Mutating a minibinder against a bacterial BFN domain

The target was a bacterial BFN domain-containing protein.

Target sequence: MLLKMKVFGLTIDPVTNVPIVILKDEDEKNALPVWIGVLEASAIASELEKVQFTRPMTHDLLKEVVRQTGASVNKIEVTDLKDNVYYATIFLTGRDGDFKVDSRPSDAIALALRTNAPIFVESTVLDKSRSMDLKTEPKQKVKDSSSSLDDFAPGDFGKYKM

Starting minibinder: GERERLLRRLERAHREHMYWQEKMKERAKGKSPWEIAMMDKDEEYMYYKEKARKALKEYYIVQDKLQ

Computed backbone of the complex, before any changes:
């Protein structure tokens, strides 16, 4: 069963520091957290903020390529969760009829936002995702890095390079 | 020069984003991702999130100017 969902927002997994896009249905009774890459999170975030870049970013380029081929995005579906990997499908109408493209959910969502296409999630994905929830329970006593700042600071690079 | 000013703006926006994101993580400590999804009624969390959002938007704007 497909559930229509919308991008509720982005957050950070406080345990892993991995970006999460949150999808919710209209009633906000069902939520799907999807762990995504930093670059894909940036593509989603910048579109949510309506930032107008002077040069097309990757997902802006993707939208334009789709448009130039005479195709349009009808919808995307998040269809499966297998071995902790989410699967999505982009549904398009082209000059010669409808076709589908396999996709990461992050890329499909970034494209859907740019094309105002609806997002759907299979109910089985919601069920499987909730069974994963137990794996994200915080485990304390990991020595926190001396800071997240050290991960980005020039001194950290100098230390390892010397 | 103008490029140096833009680079300082970029660094400041990055630091602000990291700061407010850390405040969000502290506020969300111990919560599952599903619980975090429901924190839209937590005024303190939403204040941090809004500040992080604005800082991130500034980062993108300045980054574009540097291209």
């Amino acid at each position: 069963m497909l559930l229509k969902m919308k991008v509720f927002g982005l957050t950070i997994d406080p345990v892993t520091n991995v970006p999460i896009v949150i999808l919710k249905d209209e009633d906000e009774k069902n939520a799907l957290p999807v762990w995504i890459g930093v670059l894909e999170a940036s593509a989603i975030a910048s579109e949510l903020e309506k930032v107008q870049f002077t040069r097309p970013m990757t997902h802006d380029l993707l939208k334009e390529v789709v448009r130039q081929t005479g195709a349009s995005v009808n919808k995307i579906e998040v269809t499966d969760l297998k071995d902790n990997v989410y699967y999505a499908t982009i549904f398009l109408t082209g000059r010669d009829g409808d076709f589908k493209v396999d996709s990461r959910p992050s890329d499909a969502i970034a494209l859907a936002l740019r094309t105002n296409a609806p997002i759907f999630v299979e109910s089985t994905v919601l069920d499987k995702s909730r069974s994963m929830d137990l794996k994200t329970e915080p485990k304390q006593k990991v020595k926190d890095s001396s800071s997240s700042l050290d991960d980005f600071a020039p001194g950290d690079f100098g230390k390892y390079k010397m | 020069g103008e490029r140096e000013r833009l680079l300082r703006r970029l660094e400041r926006a990055h630091r602000e984003h990291m700061y407010w994101q850390e405040k969000m993580k502290e506020r969300a400590k111990g919560k599952s991702p599903w619980e975090i999804a429901m924190m839209d009624k937590d005024e303190e969390y939403m204040y941090y999130k809004e500040k992080a959002r604005k800082a991130l938007k500034e980062y993108y704007i300045v980054q574009d100017k540097l291209q």

Every structure and binding outcome described here was computed, and none was measured in an experiment.

The first variant changed the binder by A37->I, R53->K and D64->F, and it was predicted to bind far worse than the starting design, our initial reference. A37 had rested against target I22, R53 had formed a salt bridge with target E49, and D64 had hydrogen-bonded to target T54. Phenylalanine cannot make those side-chain hydrogen bonds, but the variant could not be placed reliably, so the cause stayed open.

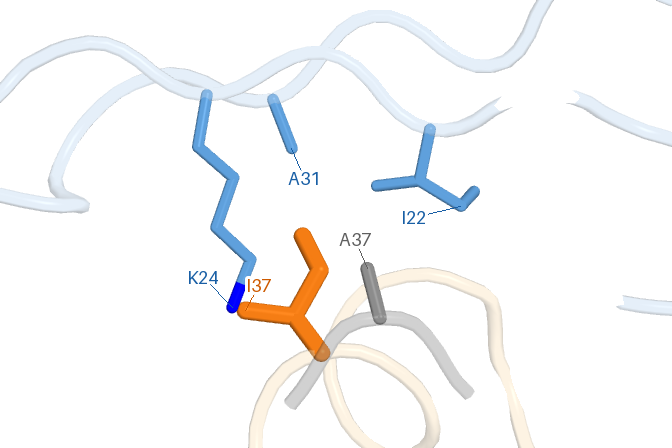
A37->I, overlaid on the reference pose near target I22, K24 and A31, with the old side chain gray, the new one orange and target residues blue. The close-ups each come from a single predicted structure, whose polar contacts are dashed; the text counts only contacts that most of the models share.

With P33->V, A37->V and Y60->L, predicted binding was weaker. Both valines kept the contacts of the residues they replaced. Binder Y60, however, had hydrogen-bonded to target S42 and covered S42, A45, S46, V51 and F53, whereas leucine reached only S46 and V51 in a shifted pose. Leucine was probably too small for this patch.

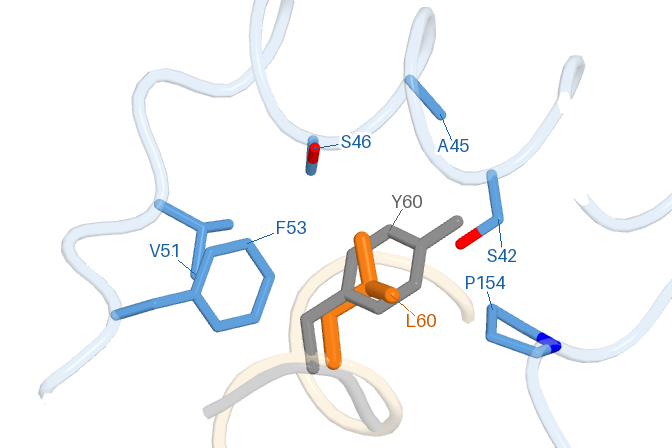
Y60->L beside target S42, A45, S46, V51 and F53.

The combination K25->H, Y60->E and D64->Y was predicted to destabilize the complex severely, and no dependable binding mode emerged. Binder K25 had lain along target I12 and P14 and hydrogen-bonded to N17, a reach histidine may lack. Glutamate also put a charge where the ring had met target V51 and F53, and the aspartate that bonded to target T54 was gone. Any of these could have mattered.

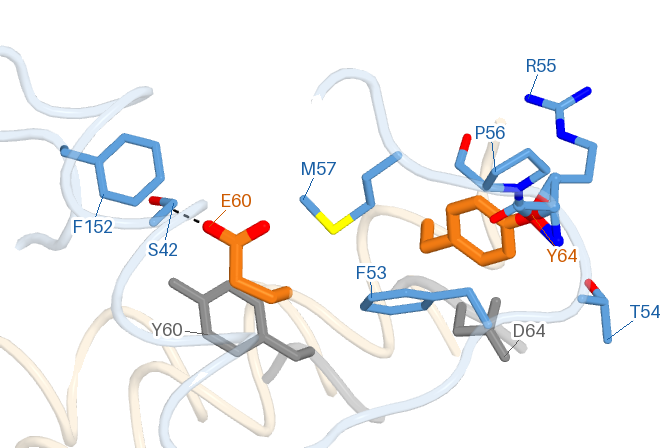
Y60->E and D64->Y with target S42, F53, T54 and R55.

The modelled interaction got much weaker with K29->S, D40->L and R53->S. Binder K29, in a loop, had no lasting partner, but D40 had touched target F8 and R53 had paired with target E49. Removing the acid near target E28 might have eased repulsion, yet no trustworthy structure remained to show any such benefit.

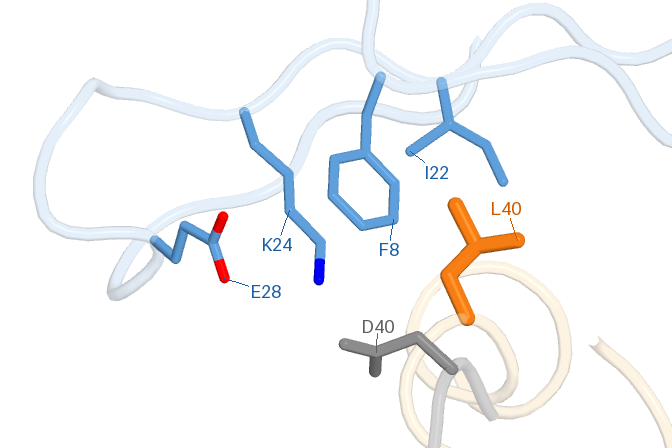
D40->L among target F8, I22, K24 and E28.

A variant carrying L7->E, M38->N and Y60->F was predicted to bind better and became the reference. Phenylalanine covered the same target patch as tyrosine, suggesting that the ring mattered more than the hydrogen bond to target S42. Binder N38 hydrogen-bonded to target K24, where methionine had simply leaned against it, and position 7 made no steady contact either way. All three mutations were carried forward, with their individual shares unknown.

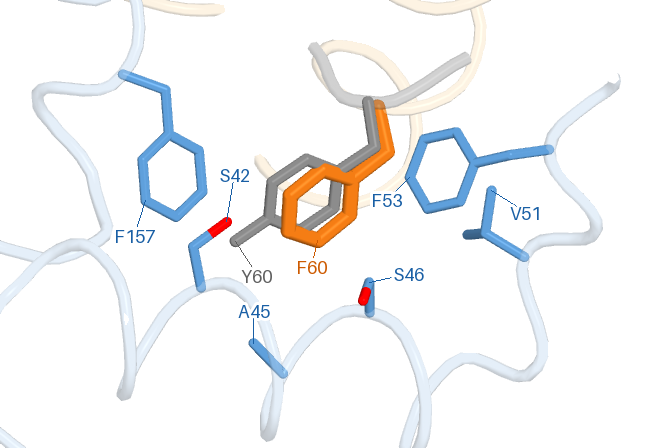
Y60->F against target S42, A45, S46, V51 and F53.

K49->Y, on its own, was predicted to stabilize the complex and joined the reference. The lysine, in the binder's third helix, had only grazed target G9 and L10. Tyrosine hydrogen-bonded to the backbone of L10, plausibly because its rigid ring held the hydroxyl against that strand more steadily than a flexible lysine could hold its amine.

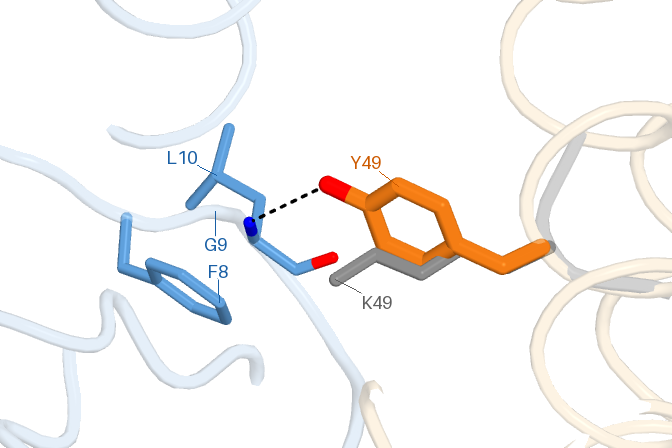
K49->Y next to target F8, G9 and L10.

After W34->K, F60->V and L66->A, the design was expected to be a far weaker binder, and its position on the target was uncertain. L66 had hardly touched the target, but W34 had lain against target P33, S129 and M132, and F60 had spanned the patch around target V51. Losing both aromatic side chains was the likeliest explanation.

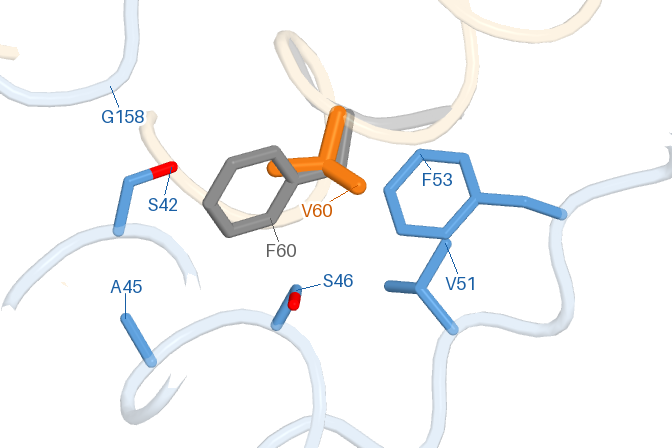
F60->V, overlaid on the reference pose, with target S42, A45, S46, V51 and F53.

Predicted binding was weaker with H17->F, D40->E and K57->R. Binder position 17 traded target F157 for L149. E40 kept the aspartate's contact with target F8, its salt bridge to K24 and its closeness to the like-charged E28, while R57 added a hydrogen bond to the backbone of target E49. These contacts did not explain the decline.

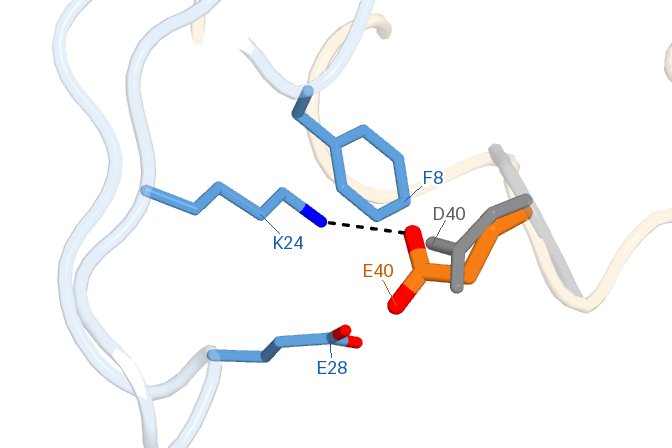
D40->E with target F8, K24 and E28.

The single mutation P33->I was predicted to bind worse. At the start of the binder's second helix, isoleucine kept the proline's contacts with target P33 and W35 and added target I20, while binder H17 lost target F157. The local contacts offered no clear reason, and touching more of the target had not been enough.

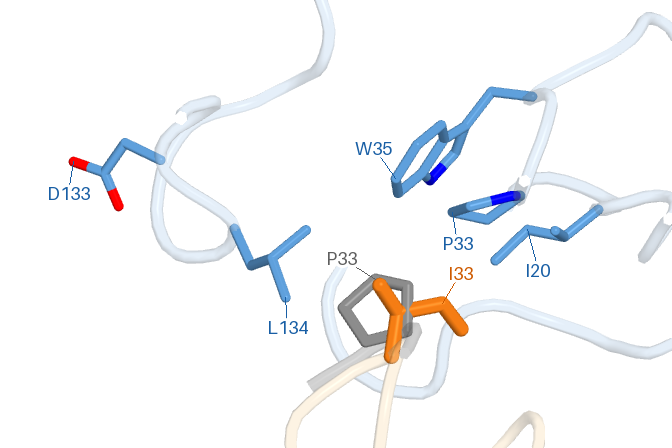
Binder P33->I near target I20, P33 and W35.

A37->G weakened the modelled interaction. The backbone hydrogen bond to target K24 survived, but the contact with target I22 disappeared along with the methyl group. The binder also moved, and its H17 and L56 left target F157. This site seemed to need a nonpolar side chain, and glycine may also have loosened the second helix.

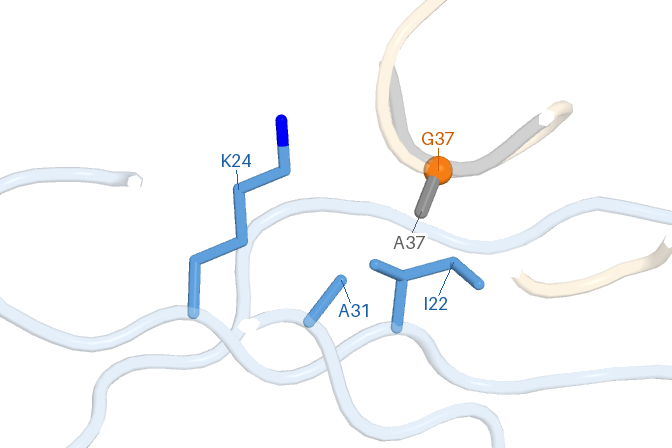
A37->G beside target I22, K24 and A31.

Together, S32->D, F60->P and Q67->A were predicted to destabilize the complex greatly, leaving no reliable arrangement to inspect. Binder S32 had no regular partner, while Q67 had hydrogen-bonded to target T54 and touched R55. Proline at 60 was the main suspect, since it removed the aromatic ring and, lacking a backbone NH, could have distorted the third helix.

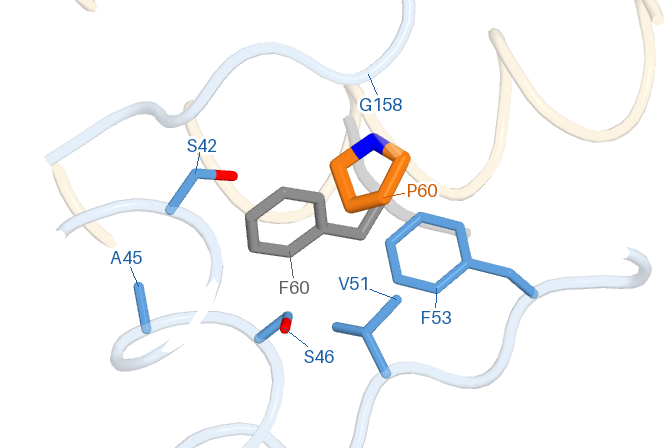
F60->P with target S42, A45, S46, V51 and F53.

The variant with Y45->F, R53->A and L56->Y was predicted to bind much worse. F45 lost the hydrogen bond to target T11, and A53 lost the salt bridge to target E49. Position 56 exchanged target F157 for a hydrogen bond to S42 and contact with A45, which binder F60 gave up as the pose changed. Lost polar pairs and competition for the ring's patch could both have contributed.

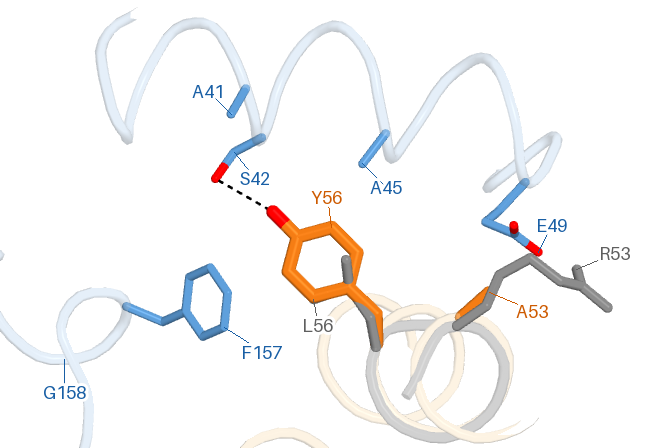
L56->Y and R53->A near target S42, A45, E49 and F157.

E43->P left predicted binding about the same, so the reference stood. Neither residue had a steady target contact. The binder settled differently, with its H17 and L56 leaving target F157 and its Y59 meeting target P154. Proline was perhaps tolerated because it sat near the start of the third helix, where a backbone NH is less needed.

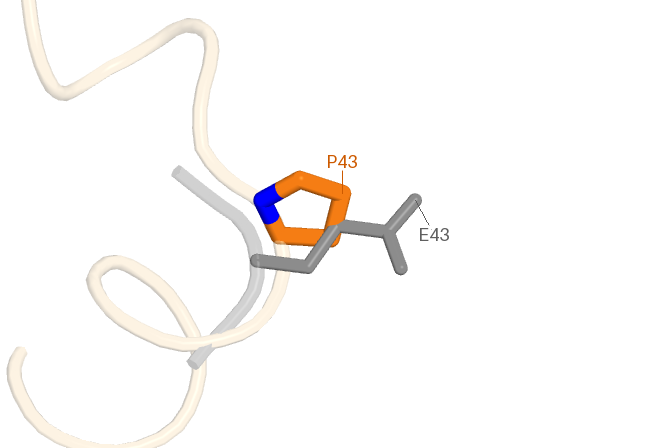
E43->P, with no target residue close enough to be drawn.

With A37->V alone, the modelled interaction was essentially unchanged, and the mutation was not kept. Valine preserved the contact with target I22 and the backbone bond to K24, and also reached target A31 and P33. Meanwhile binder N38 lost its hydrogen bond to target K24, so the gain and loss may have cancelled.

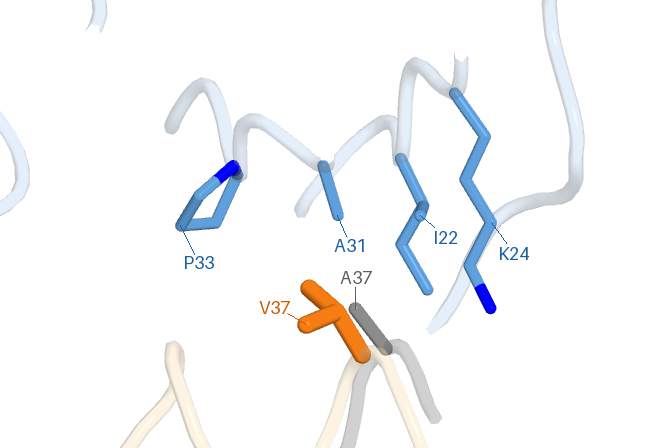
A37->V among target I22, K24, A31 and P33.

Combining H14->F, P33->V and Q63->L gave what was expected to be a weaker binder. Position 14 moved from target K159 to A153 and P154, V33 added target I20 to the proline's contacts, and position 63 stayed peripheral. The pose drifted, taking binder H17 and L56 off target F157, but that had also happened harmlessly with E43->P, so the cause was unclear.

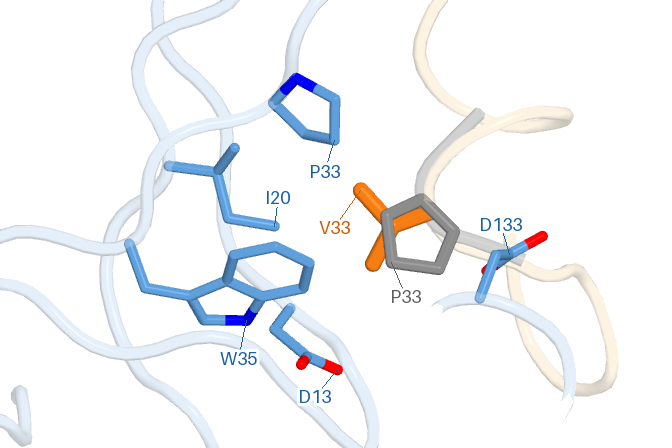
Binder P33->V beside target I20, P33 and W35.

For W34->Y, A37->V and F60->L, predicted binding was weaker. Y34 gained hydrogen bonds to target S129 and the backbone of R130, and V37 again reached target A31 and P33 while binder N38 lost its bond to target K24. L60 held only target S46 and V51, giving up S42, A45 and F53 as the binder shifted. Because valine alone had been neutral, suspicion fell on the other two mutations.

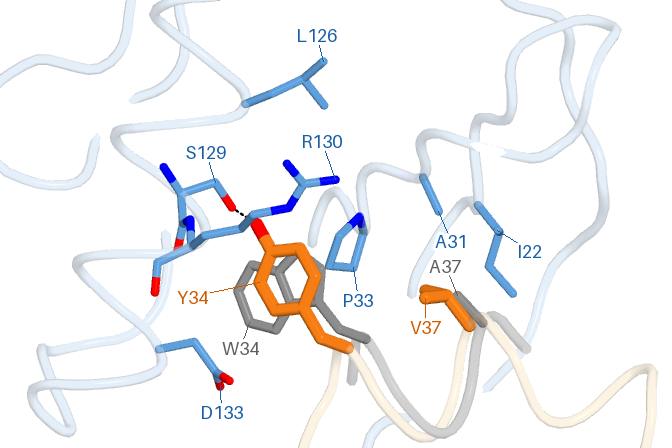
W34->Y and A37->V with target I22, A31, P33, S129 and R130.

The set Q21->L, P33->I and A37->V was predicted to bind better, and it became the reference. L21 only brushed target I12 and L149, whereas glutamine had rested against I12. I33 kept target P33 and W35, and V37 added target A31 to I22. In the adjusted pose, binder K25 formed a salt bridge with target D150, W34 reached target R130 and Y59 met target P154, although H17 and L56 left target F157. Separately, P33->I had been unfavorable and A37->V neutral, so the gain could have come from Q21->L, never tested alone, or from the way the three fitted together.

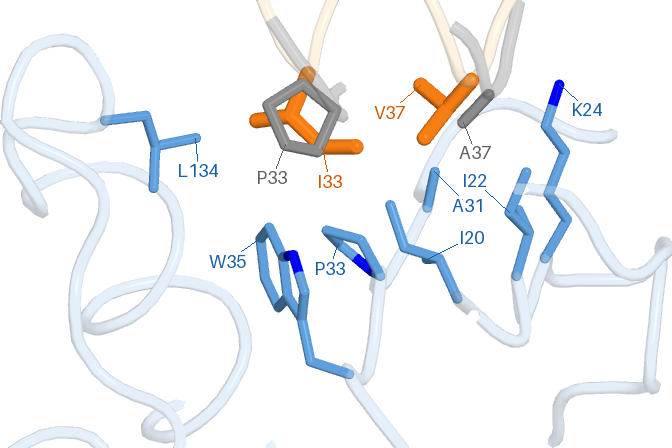
Binder A37->V and P33->I with target I22, K24, A31, P33 and W35.

By itself, W34->Y was predicted to destabilize the complex. Tyrosine kept the contacts with target P33, S129 and R130, added L134 and hydrogen-bonded to S129, but binder K25 lost its salt bridge to target D150. The new hydrogen bond apparently did not make up for that loss, or for giving up tryptophan's broader ring.

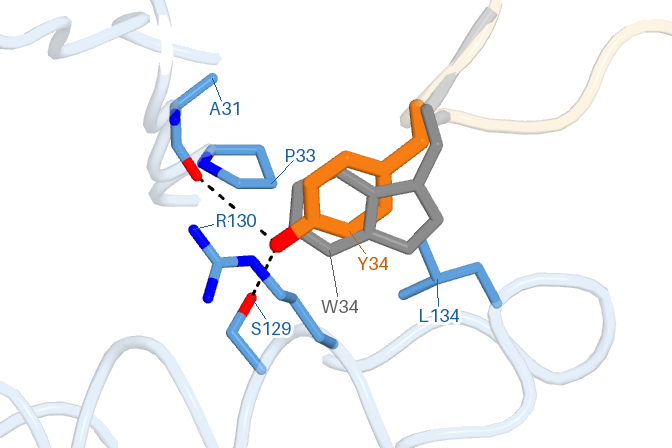
W34->Y near target P33, S129, R130 and L134.

The best design overall therefore carried L7->E, Q21->L, P33->I, A37->V, M38->N, K49->Y and Y60->F. It was predicted to bind far better than the starting design, and its interface was modelled with confidence.

Final sequence: GERERLERRLERAHREHMYWLEKMKERAKGKSIWEIVNMDKDEEYMYYYEKARKALKEYFIVQDKLQ

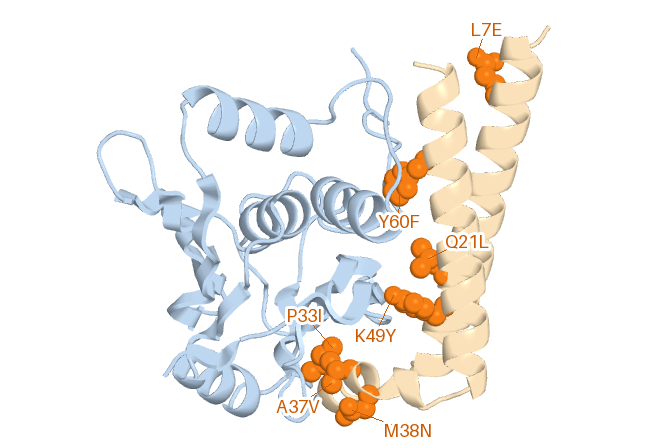
The whole final complex, with the target pale blue, the binder pale orange and side chains that differ from the start as orange spheres.

So what did this target want from a binder? On the third helix, the predictions favored an aromatic ring at 60, with phenylalanine sufficient to span target S42, A45, S46, V51 and F53. Every variant without that ring fared worse, though each also carried other mutations. They favored tyrosine at 49, which could reach the backbone of target L10. The best design also kept Y45 paired with target T11, R53 with target E49 and D64 with target T54, polar residues that were only ever replaced in groups, always at a large predicted cost.

On the second helix, the predictions favored tryptophan at 34 against target P33, S129 and R130, and alanine or valine at 37 against target I22, with binder N38 and D40 engaging target K24. Position 33 suited a nonpolar residue over target P33 and W35, either proline or, in company with L21 and V37, isoleucine. On the first helix, the long, positive K25 served target I12, P14, N17 and D150 at once.

The predictions argued against glycine at 37, a smaller residue at 34, a nonaromatic one at 60 and removal of the third helix's polar partners. They also cautioned against judging a mutation by its new contacts alone, since several variants gained contacts and were still predicted to bind worse.